# Reading an antibody interface with ribosomal protein eL8

The target is large ribosomal subunit protein eL8: MSLIDFEVPKDVAEQTYNALEAITSAGNVRKGTNEATKAIERGLAKLVVIAEDVSPIEVVMHMPVLCNEKKVPVISVPSRQELGAAVGLEVSTAAIAVVDEGKGKKQIEDIVKKIKELSK

The starting antibody Fv, numbered sequentially along each chain: VH: EVKLEESGGGLVQPGGSMKLSCVASGFDFSKFYMNWVRQSPEKGLDWVAEIYPEELPGVTHYAESVKGRFTISRDDSKNSVYLQMNNLRPEDTGIYYCTPLEPSFAYWGQGTLVTVSA VL: DVVMTQTPLSLPVSLGDQASISCRSSQSLLISSGGSLLHWFLQKPGQSPKLLIYKASERASGVPERFSGSGSGTDFTLKISRVEAEDLGVYFCSQVLQQPPTFGGGTKLEIK

A model of the two together, with the target as the first chain:
């Protein structure tokens, strides 16, 4: 069982972390599995990022399914610790949803394009 | 101020049981992965158990040496994490700490001593 | 499991000396963002471990500038530029990147 339908290259994961850091206080990121799920359901999410190092993976598998239903781009990254740090948290997080790209709009758009390329 | 306060340790015979508690304050406890780590002169620091935040309910992990004997749990309404230890062995002797083990938020309590001896 | 090996086990120093402690991991601790998830703690006598350095080189809040961390991948160093009496104790490295979290055996910094 895999979290998403394609492997995420290490350079794309790094770009994702960097893009999230770029949106900082000027953007709007929903942090945590519950907040990200709400953002997807409400149609607010522009990109969803899920950590691969959550075990068992089934506890977050509802999110890619929901993203596919709502036509929201979804990608995975290796580390919940890195994901938390990238969005300014002192704590690991299993998932985030980008609601407003702020100053990172180009970087988020680049990630979304790569998701389309990787997913076919 | 971040504070973690472990309690419940003491002397117990091999095969006995004991429950440790840790009360947290000064941070949003419900968001944190929480851990028990123990320290002994012979083995140094070794990780014991992890429990996921409440948004990922029921997810726990254990060191192989304690699987089936120890149970970690949490009660977020009390900002508390617990370690139920059953069928204790002399090798379980040590100071038990609760800690988030987060990269930039690695606070530890003062520890509680567990001694397993005949 | 990732094995964390510290050297030396004991490091006697005079106050004001520079001290250097090594930690080696059996597997790479590199992360996608280009850092390494290697952490350093100090346990003073009678106290619990306290964070000094995280992600190999980042000083924790309130940690004096005389502490610095370096290294990447599998080889890491903690340096204390001018040892003070309050720096005495046992230093541990740790990793939390791979399950289970693992710790080095410790380096005791003590006065000659």

All structures and binding effects here are computed rather than measured, and may be mistaken.

## 1. Heavy-chain F32K

Heavy-chain Phe32, in CDR-H1, rests against target Val91. What does F32K do to the starting design, our initial template?

It brings a large predicted loss, and no reliable pose emerges. A charged lysine is probably a poor substitute for an aromatic ring beside valine.

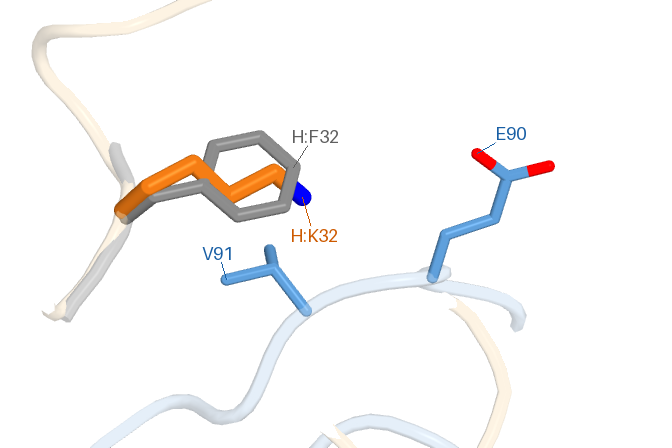
Heavy-chain F32K, overlaid on the earlier pose near target Glu90 and Val91, with the old side chain gray, the new orange and target residues blue. Throughout, dashed lines are the polar contacts of just the one model drawn; only those that persist from model to model count as bonds in the text.

## 2. Light-chain S32E and V96L

Light-chain Ser32 touches target Tyr17 and hydrogen-bonds through its backbone to target Glu82, while light-chain Val96 grazes target Gln81. How do S32E and V96L fare?

Predicted affinity is lower, and the pose is uncertain. Repulsion from target Glu14 and Glu82 could contribute, though the changes cannot be separated.

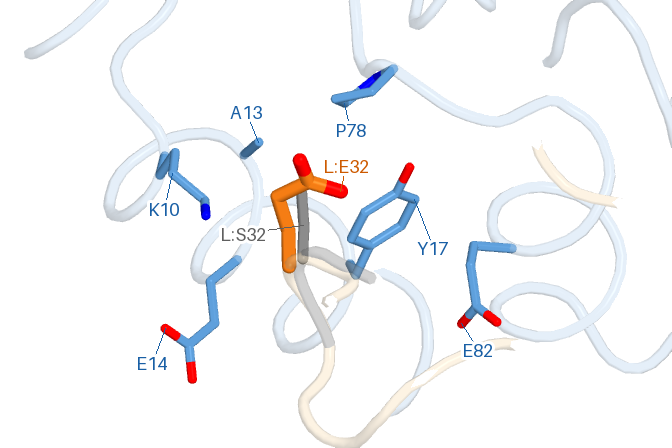
Light-chain S32E near target Glu14, Tyr17 and Glu82.

## 3. Heavy-chain F32Y and L56S, light-chain V96Y

Heavy-chain Leu56, in CDR-H2, lies against target Thr33 and Val59. What if L56S joins F32Y, beside target Val91, and light-chain V96Y, beside target Gln81?

The result is a predicted loss, without a dependable pose. Serine offers less nonpolar surface, but either tyrosine might also be responsible.

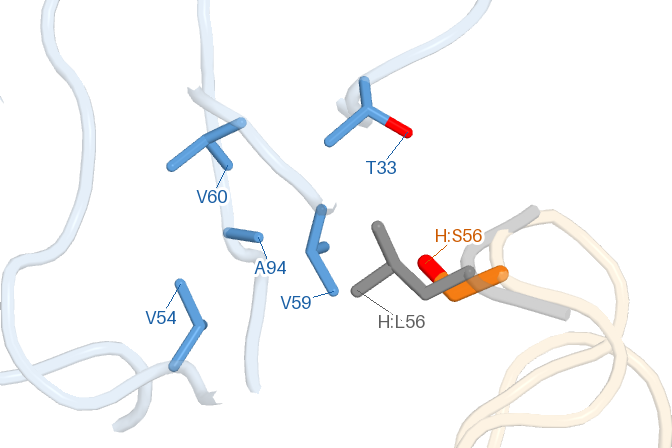
Heavy-chain L56S near target Thr33 and Val59.

## 4. Heavy-chain E102D

Heavy-chain Glu102, in CDR-H3, contacts target Val91 and hydrogen-bonds to both the backbone and side chain of target Ser92. Does E102D, one carbon shorter, matter?

Predicted affinity falls sharply, leaving the pose unresolved. The charge is unchanged, so reach and geometry probably matter here.

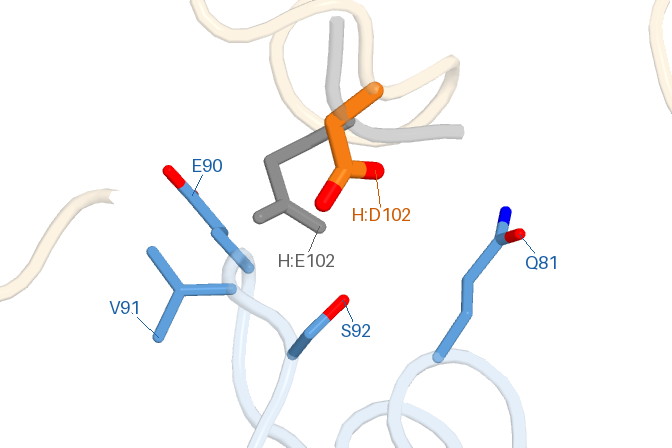
Heavy-chain E102D near target Val91 and Ser92.

## 5. Heavy-chain E55R and E102Q

Heavy-chain Glu55 touches target Gly32 and Thr33 and hydrogen-bonds to the backbone of target Thr33 and Asn34. What happens with E55R, plus E102Q opposite target Ser92?

The predicted loss is large, with no trustworthy pose. Both changes remove a carboxylate, a good partner for backbone NH groups, and either could explain it.

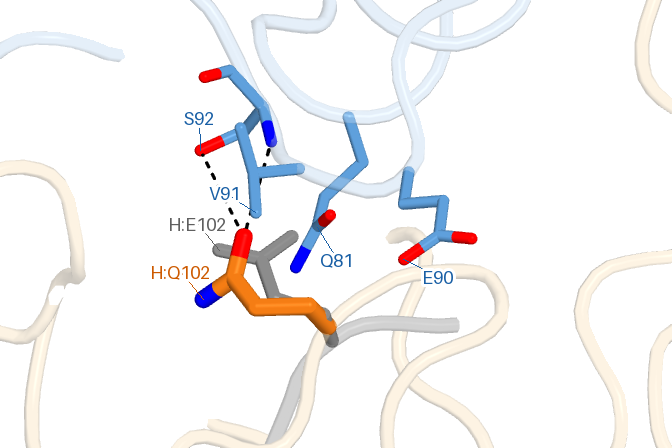
Heavy-chain E102Q near target Val91 and Ser92.

## 6. Heavy-chain Y33W, light-chain S32G and E58N

Heavy-chain Tyr33 lies against target Arg80 and Ser92, light-chain Ser32 meets target Tyr17 and Glu82, and light-chain Glu58 has no lasting contact. What follows from Y33W, S32G and E58N?

A predicted gain makes this variant the template. The broader tryptophan also reaches target Thr93, while glycine only brushes target Glu14 and Tyr17. Light-chain Lys55 gains a salt bridge to target Glu82, and the backbone of heavy-chain Leu101 bonds to target Gln81. Heavy-chain Tyr52 trades its bond to target Arg80 for contact with target Val54. The fit may improve overall, but no single change can claim credit.

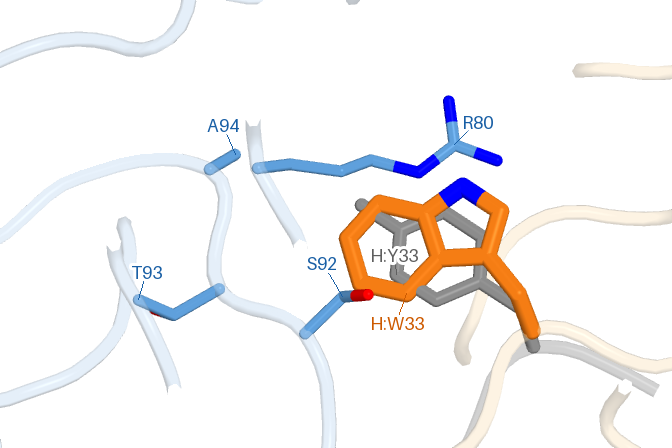
Heavy-chain Y33W near target Arg80, Ser92 and Thr93.

## 7. Heavy-chain S104Y, light-chain I31R and L37E

Heavy-chain Ser104 hydrogen-bonds to the backbone of target Glu90. Light-chain Ile31 touches target Glu82, and light-chain Leu37 skims target Gln81. Where do S104Y, I31R and L37E take us?

Predicted affinity is much lower. Arginine keeps the Glu82 contact, but the new glutamate puts a like charge nearby. Tyrosine gives up the Glu90 bond, and neighboring CDR-H3 contacts disappear. Repulsion and a disturbed loop may both contribute.

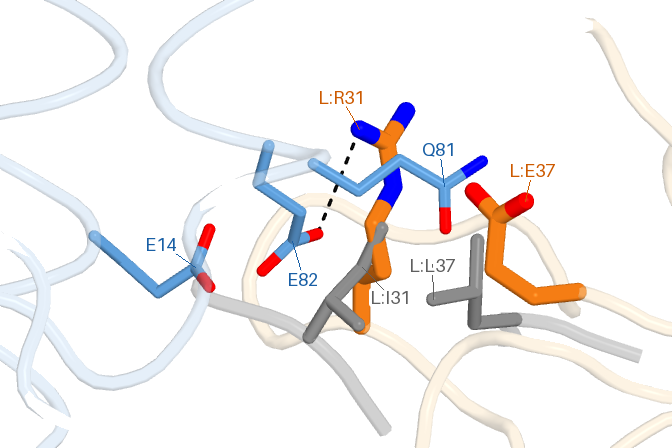
Light-chain I31R and L37E near target Gln81 and Glu82.

## 8. Heavy-chain S104F, light-chain G32Q

What about S104F at the serine bonded to target Glu90, with G32Q at the glycine brushing target Glu14 and Tyr17?

Predicted affinity is essentially unchanged, so the template stays. Phenylalanine meets target Ala85, and glutamine spreads over target Lys10, Glu14, Tyr17 and Pro78. These contacts may merely offset those with Glu90 lost by heavy-chain Ser104 and Phe105.

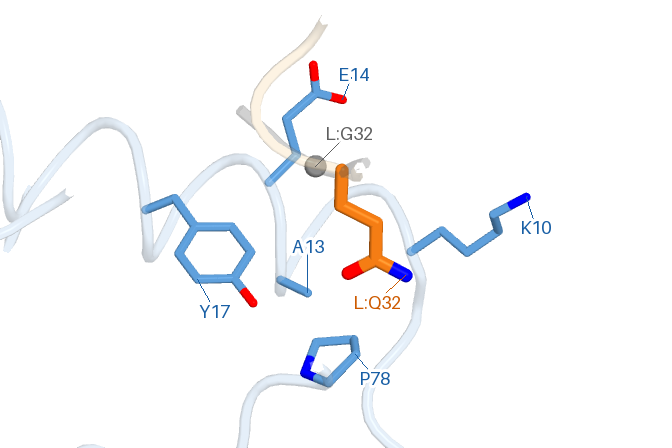
Light-chain G32Q near target Lys10, Glu14, Tyr17 and Pro78.

## 9. Heavy-chain L56G and E102D

Leu56 still covers target Thr33 and Val59, and Glu102 still holds target Ser92. How does this template take heavy-chain L56G and E102D?

It suffers a large predicted loss, and the pose is unsettled. E102D did as much alone, so we learn little about glycine.

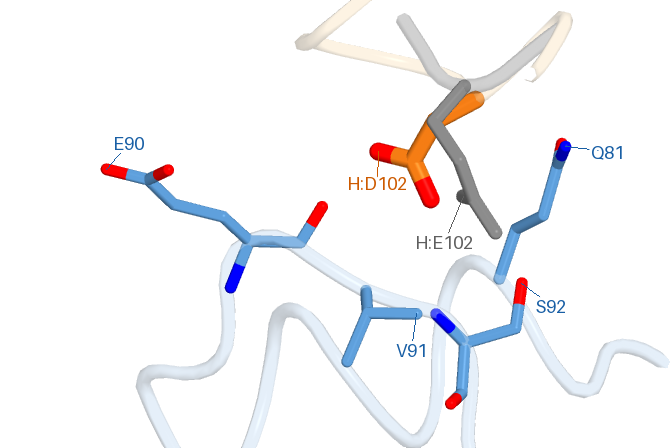
Heavy-chain E102D, overlaid on the earlier pose near target Val91 and Ser92.

## 10. Heavy-chain W33Y, light-chain G32S

Heavy-chain Trp33 spans target Arg80, Ser92 and Thr93, while light-chain Gly32 hardly touches the target. What if W33Y and G32S restore the original residues?

Predicted affinity is lower. Serine regains its old contacts, but the Thr93 contact, the Glu82 salt bridge and the Leu101 bond to target Gln81 vanish. Light-chain Asn58 remains, so the earlier gain probably depends on tryptophan, glycine or both.

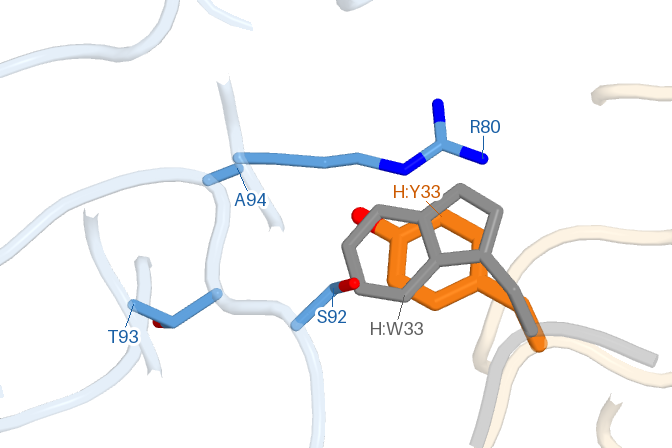
Heavy-chain W33Y near target Arg80, Ser92 and Thr93.

## 11. Heavy-chain F32L and L56W, light-chain G32N

These positions face target Val91, target Thr33 and Val59, and target Glu14 and Tyr17, respectively. What do F32L, L56W and G32N yield together?

They yield a large predicted loss. Leucine keeps Val91, tryptophan adds target Ala94 and a bond to the Val59 backbone, and asparagine adds target Asn18 and Glu82. However, heavy-chain Glu55 loses its bond to target Thr33, and heavy-chain Trp33 leaves target Thr93. The added bulk may displace more valuable contacts.

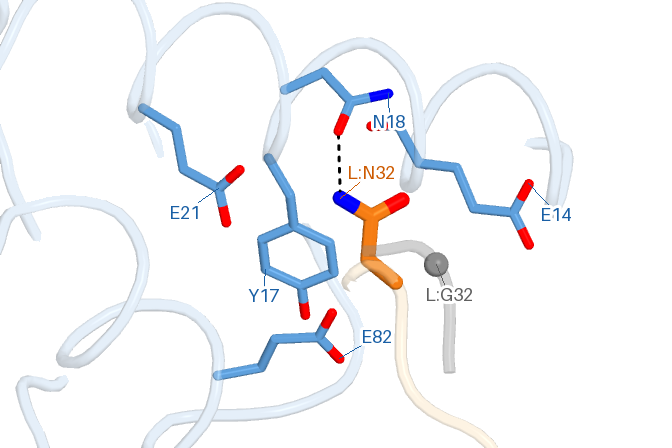
Light-chain G32N near target Glu14, Tyr17, Asn18 and Glu82.

## 12. Heavy-chain Y52G, light-chain G32V and K55A

Heavy-chain Tyr52 touches target Val54 and bonds to the backbone of target Ser55. Light-chain Gly32 skims target Tyr17, and light-chain Lys55 pairs with target Glu82. What comes of Y52G, G32V and K55A?

Predicted affinity drops steeply, and the pose moves. The new glycine and alanine make no steady contact, and heavy-chain Trp33 loses target Ser92 and Thr93. Valine contacts target Glu14, Tyr17, Asn18 and Glu82, but apparently cannot compensate.

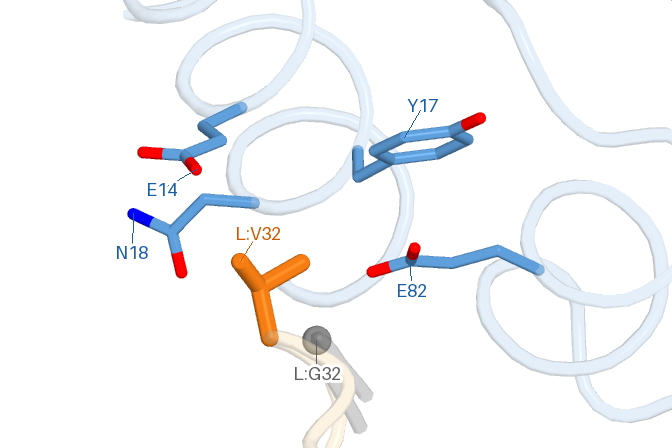
Light-chain G32V near target Glu14, Tyr17, Asn18 and Glu82, with the old binder overlaid on the new pose.

## 13. Heavy-chain Y52H, light-chain L37Y

Suppose Y52H puts a different ring beside target Val54 and Ser55, while L37Y enlarges the leucine grazing target Gln81. What then?

The predicted loss is large, with no convincing pose. Histidine may lack tyrosine's reach, although crowding at light-chain position 37 is also possible.

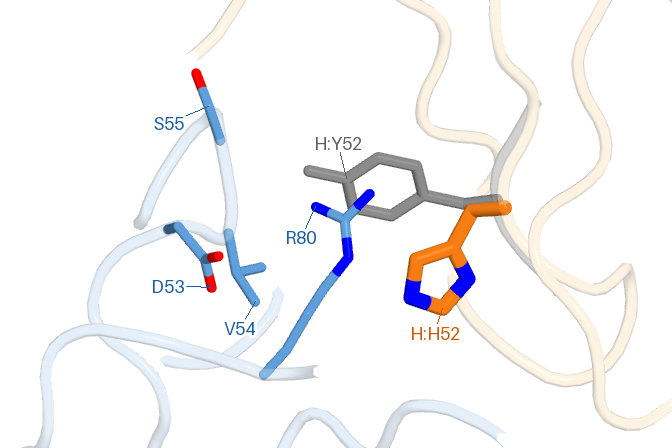
Heavy-chain Y52H, overlaid on the earlier pose near target Val54, Ser55 and Arg80.

## 14. Heavy-chain P103T, light-chain I31P

Heavy-chain Pro103 leans on target Gln81, and light-chain Ile31 on target Glu82. What is the effect of P103T with I31P?

Predicted affinity is higher, and both changes enter the template. Threonine hydrogen-bonds to Gln81, as proline's side chain cannot. The new proline keeps the Glu82 contact and may stiffen CDR-L1. Either could supply the gain.

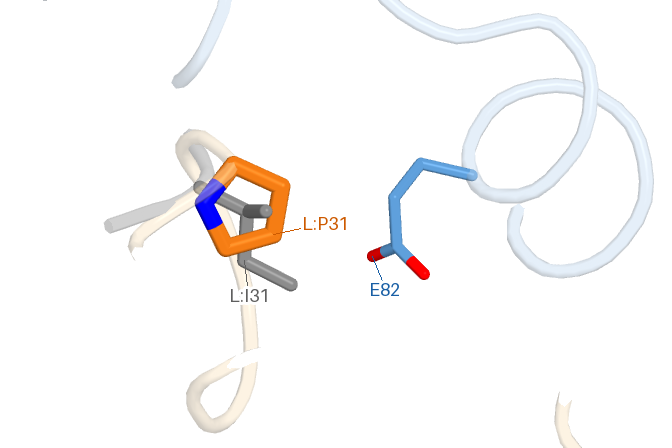
Light-chain I31P beside target Glu82.

## 15. Heavy-chain P53G

Heavy-chain Pro53, in CDR-H2, has no steady target contact. Does P53G make a difference?

It gives a predicted gain and joins the template. Glycine makes no lasting contact either, but heavy-chain Tyr52 regains its bond to target Arg80, and heavy-chain Glu55 bonds to target Thr93 while releasing Asn34. Heavy-chain Trp33 and Phe105 lose target Thr93 and Glu90, respectively. A freer backbone probably lets the loop settle more favorably.

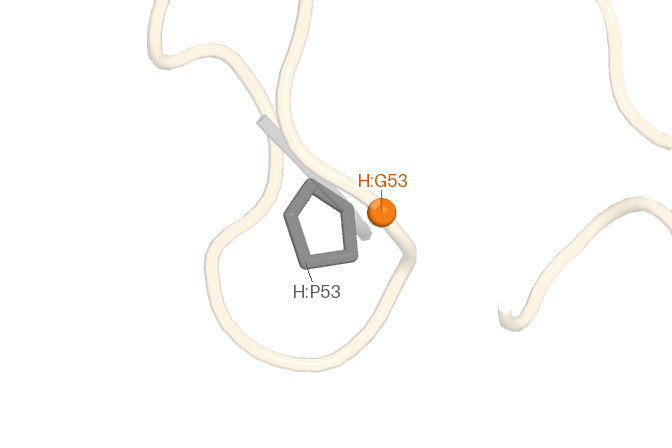
Heavy-chain P53G, with no target residue near enough to draw.

## 16. Heavy-chain K31R and F32K, light-chain V96P

Heavy-chain Lys31 grazes target Val91, heavy-chain Phe32 rests on it, and light-chain Val96 skims target Gln81. How do K31R, F32K and V96P perform?

Predicted affinity is far lower, so the template stands. Both new basic residues touch Val91, lysine bonds to the target Glu90 backbone, and proline still only skims Gln81. Yet heavy-chain Glu102 loses Val91, and heavy-chain Tyr52 loses its Arg80 bond. F32K is the likeliest cause, given its effect alone.

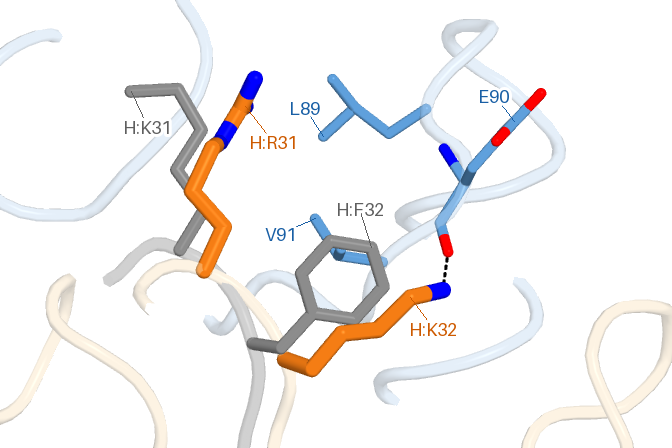
Heavy-chain F32K and K31R near target Leu89, Glu90 and Val91.

## What does eL8 want from a binder?

The best design is variant 15: VH: EVKLEESGGGLVQPGGSMKLSCVASGFDFSKFWMNWVRQSPEKGLDWVAEIYGEELPGVTHYAESVKGRFTISRDDSKNSVYLQMNNLRPEDTGIYYCTPLETSFAYWGQGTLVTVSA VL: DVVMTQTPLSLPVSLGDQASISCRSSQSLLPGSGGSLLHWFLQKPGQSPKLLIYKASNRASGVPERFSGSGSGTDFTLKISRVEAEDLGVYFCSQVLQQPPTFGGGTKLEIK

It carries heavy-chain Y33W, P53G and P103T and light-chain I31P, S32G and E58N. Its predicted affinity is far higher than at the start, and its interface is modelled with confidence.

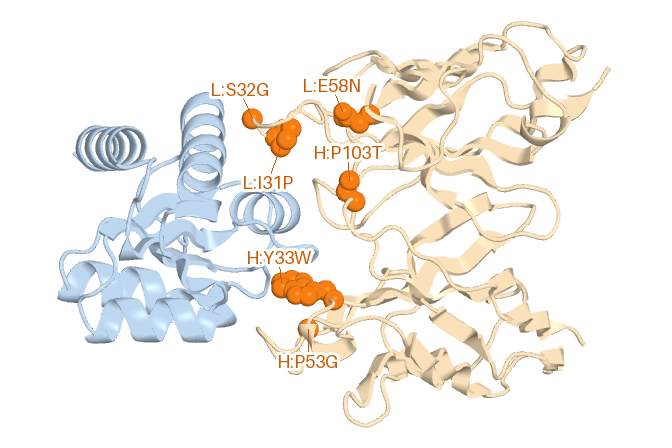
The whole final complex, with the target pale blue, the binder pale orange and side chains that differ from the start as orange spheres.

On the heavy chain, the predictions favor Phe32 against target Val91 and full-length Glu102 at target Ser92, both supported by single changes. They also favor flexible Gly53. With less direct evidence, they favor aromatic Trp33 and Tyr52 around target Arg80, acidic Glu55 at target Thr33 and Thr93, nonpolar Leu56 on target Val59, and hydrogen-bonding Thr103 at target Gln81. Heavy-chain Glu50 pairs with target Arg80, and heavy-chain His61 bonds to target Ser55, though neither was varied.

On the light chain, the predictions favor positive Lys55 opposite target Glu82, alongside Pro31 and Gly32, though none was tested alone. They argue against adding acid near target Glu82, putting lysine at heavy-chain position 32, shortening heavy-chain Glu102, or adding bulk that costs established contacts.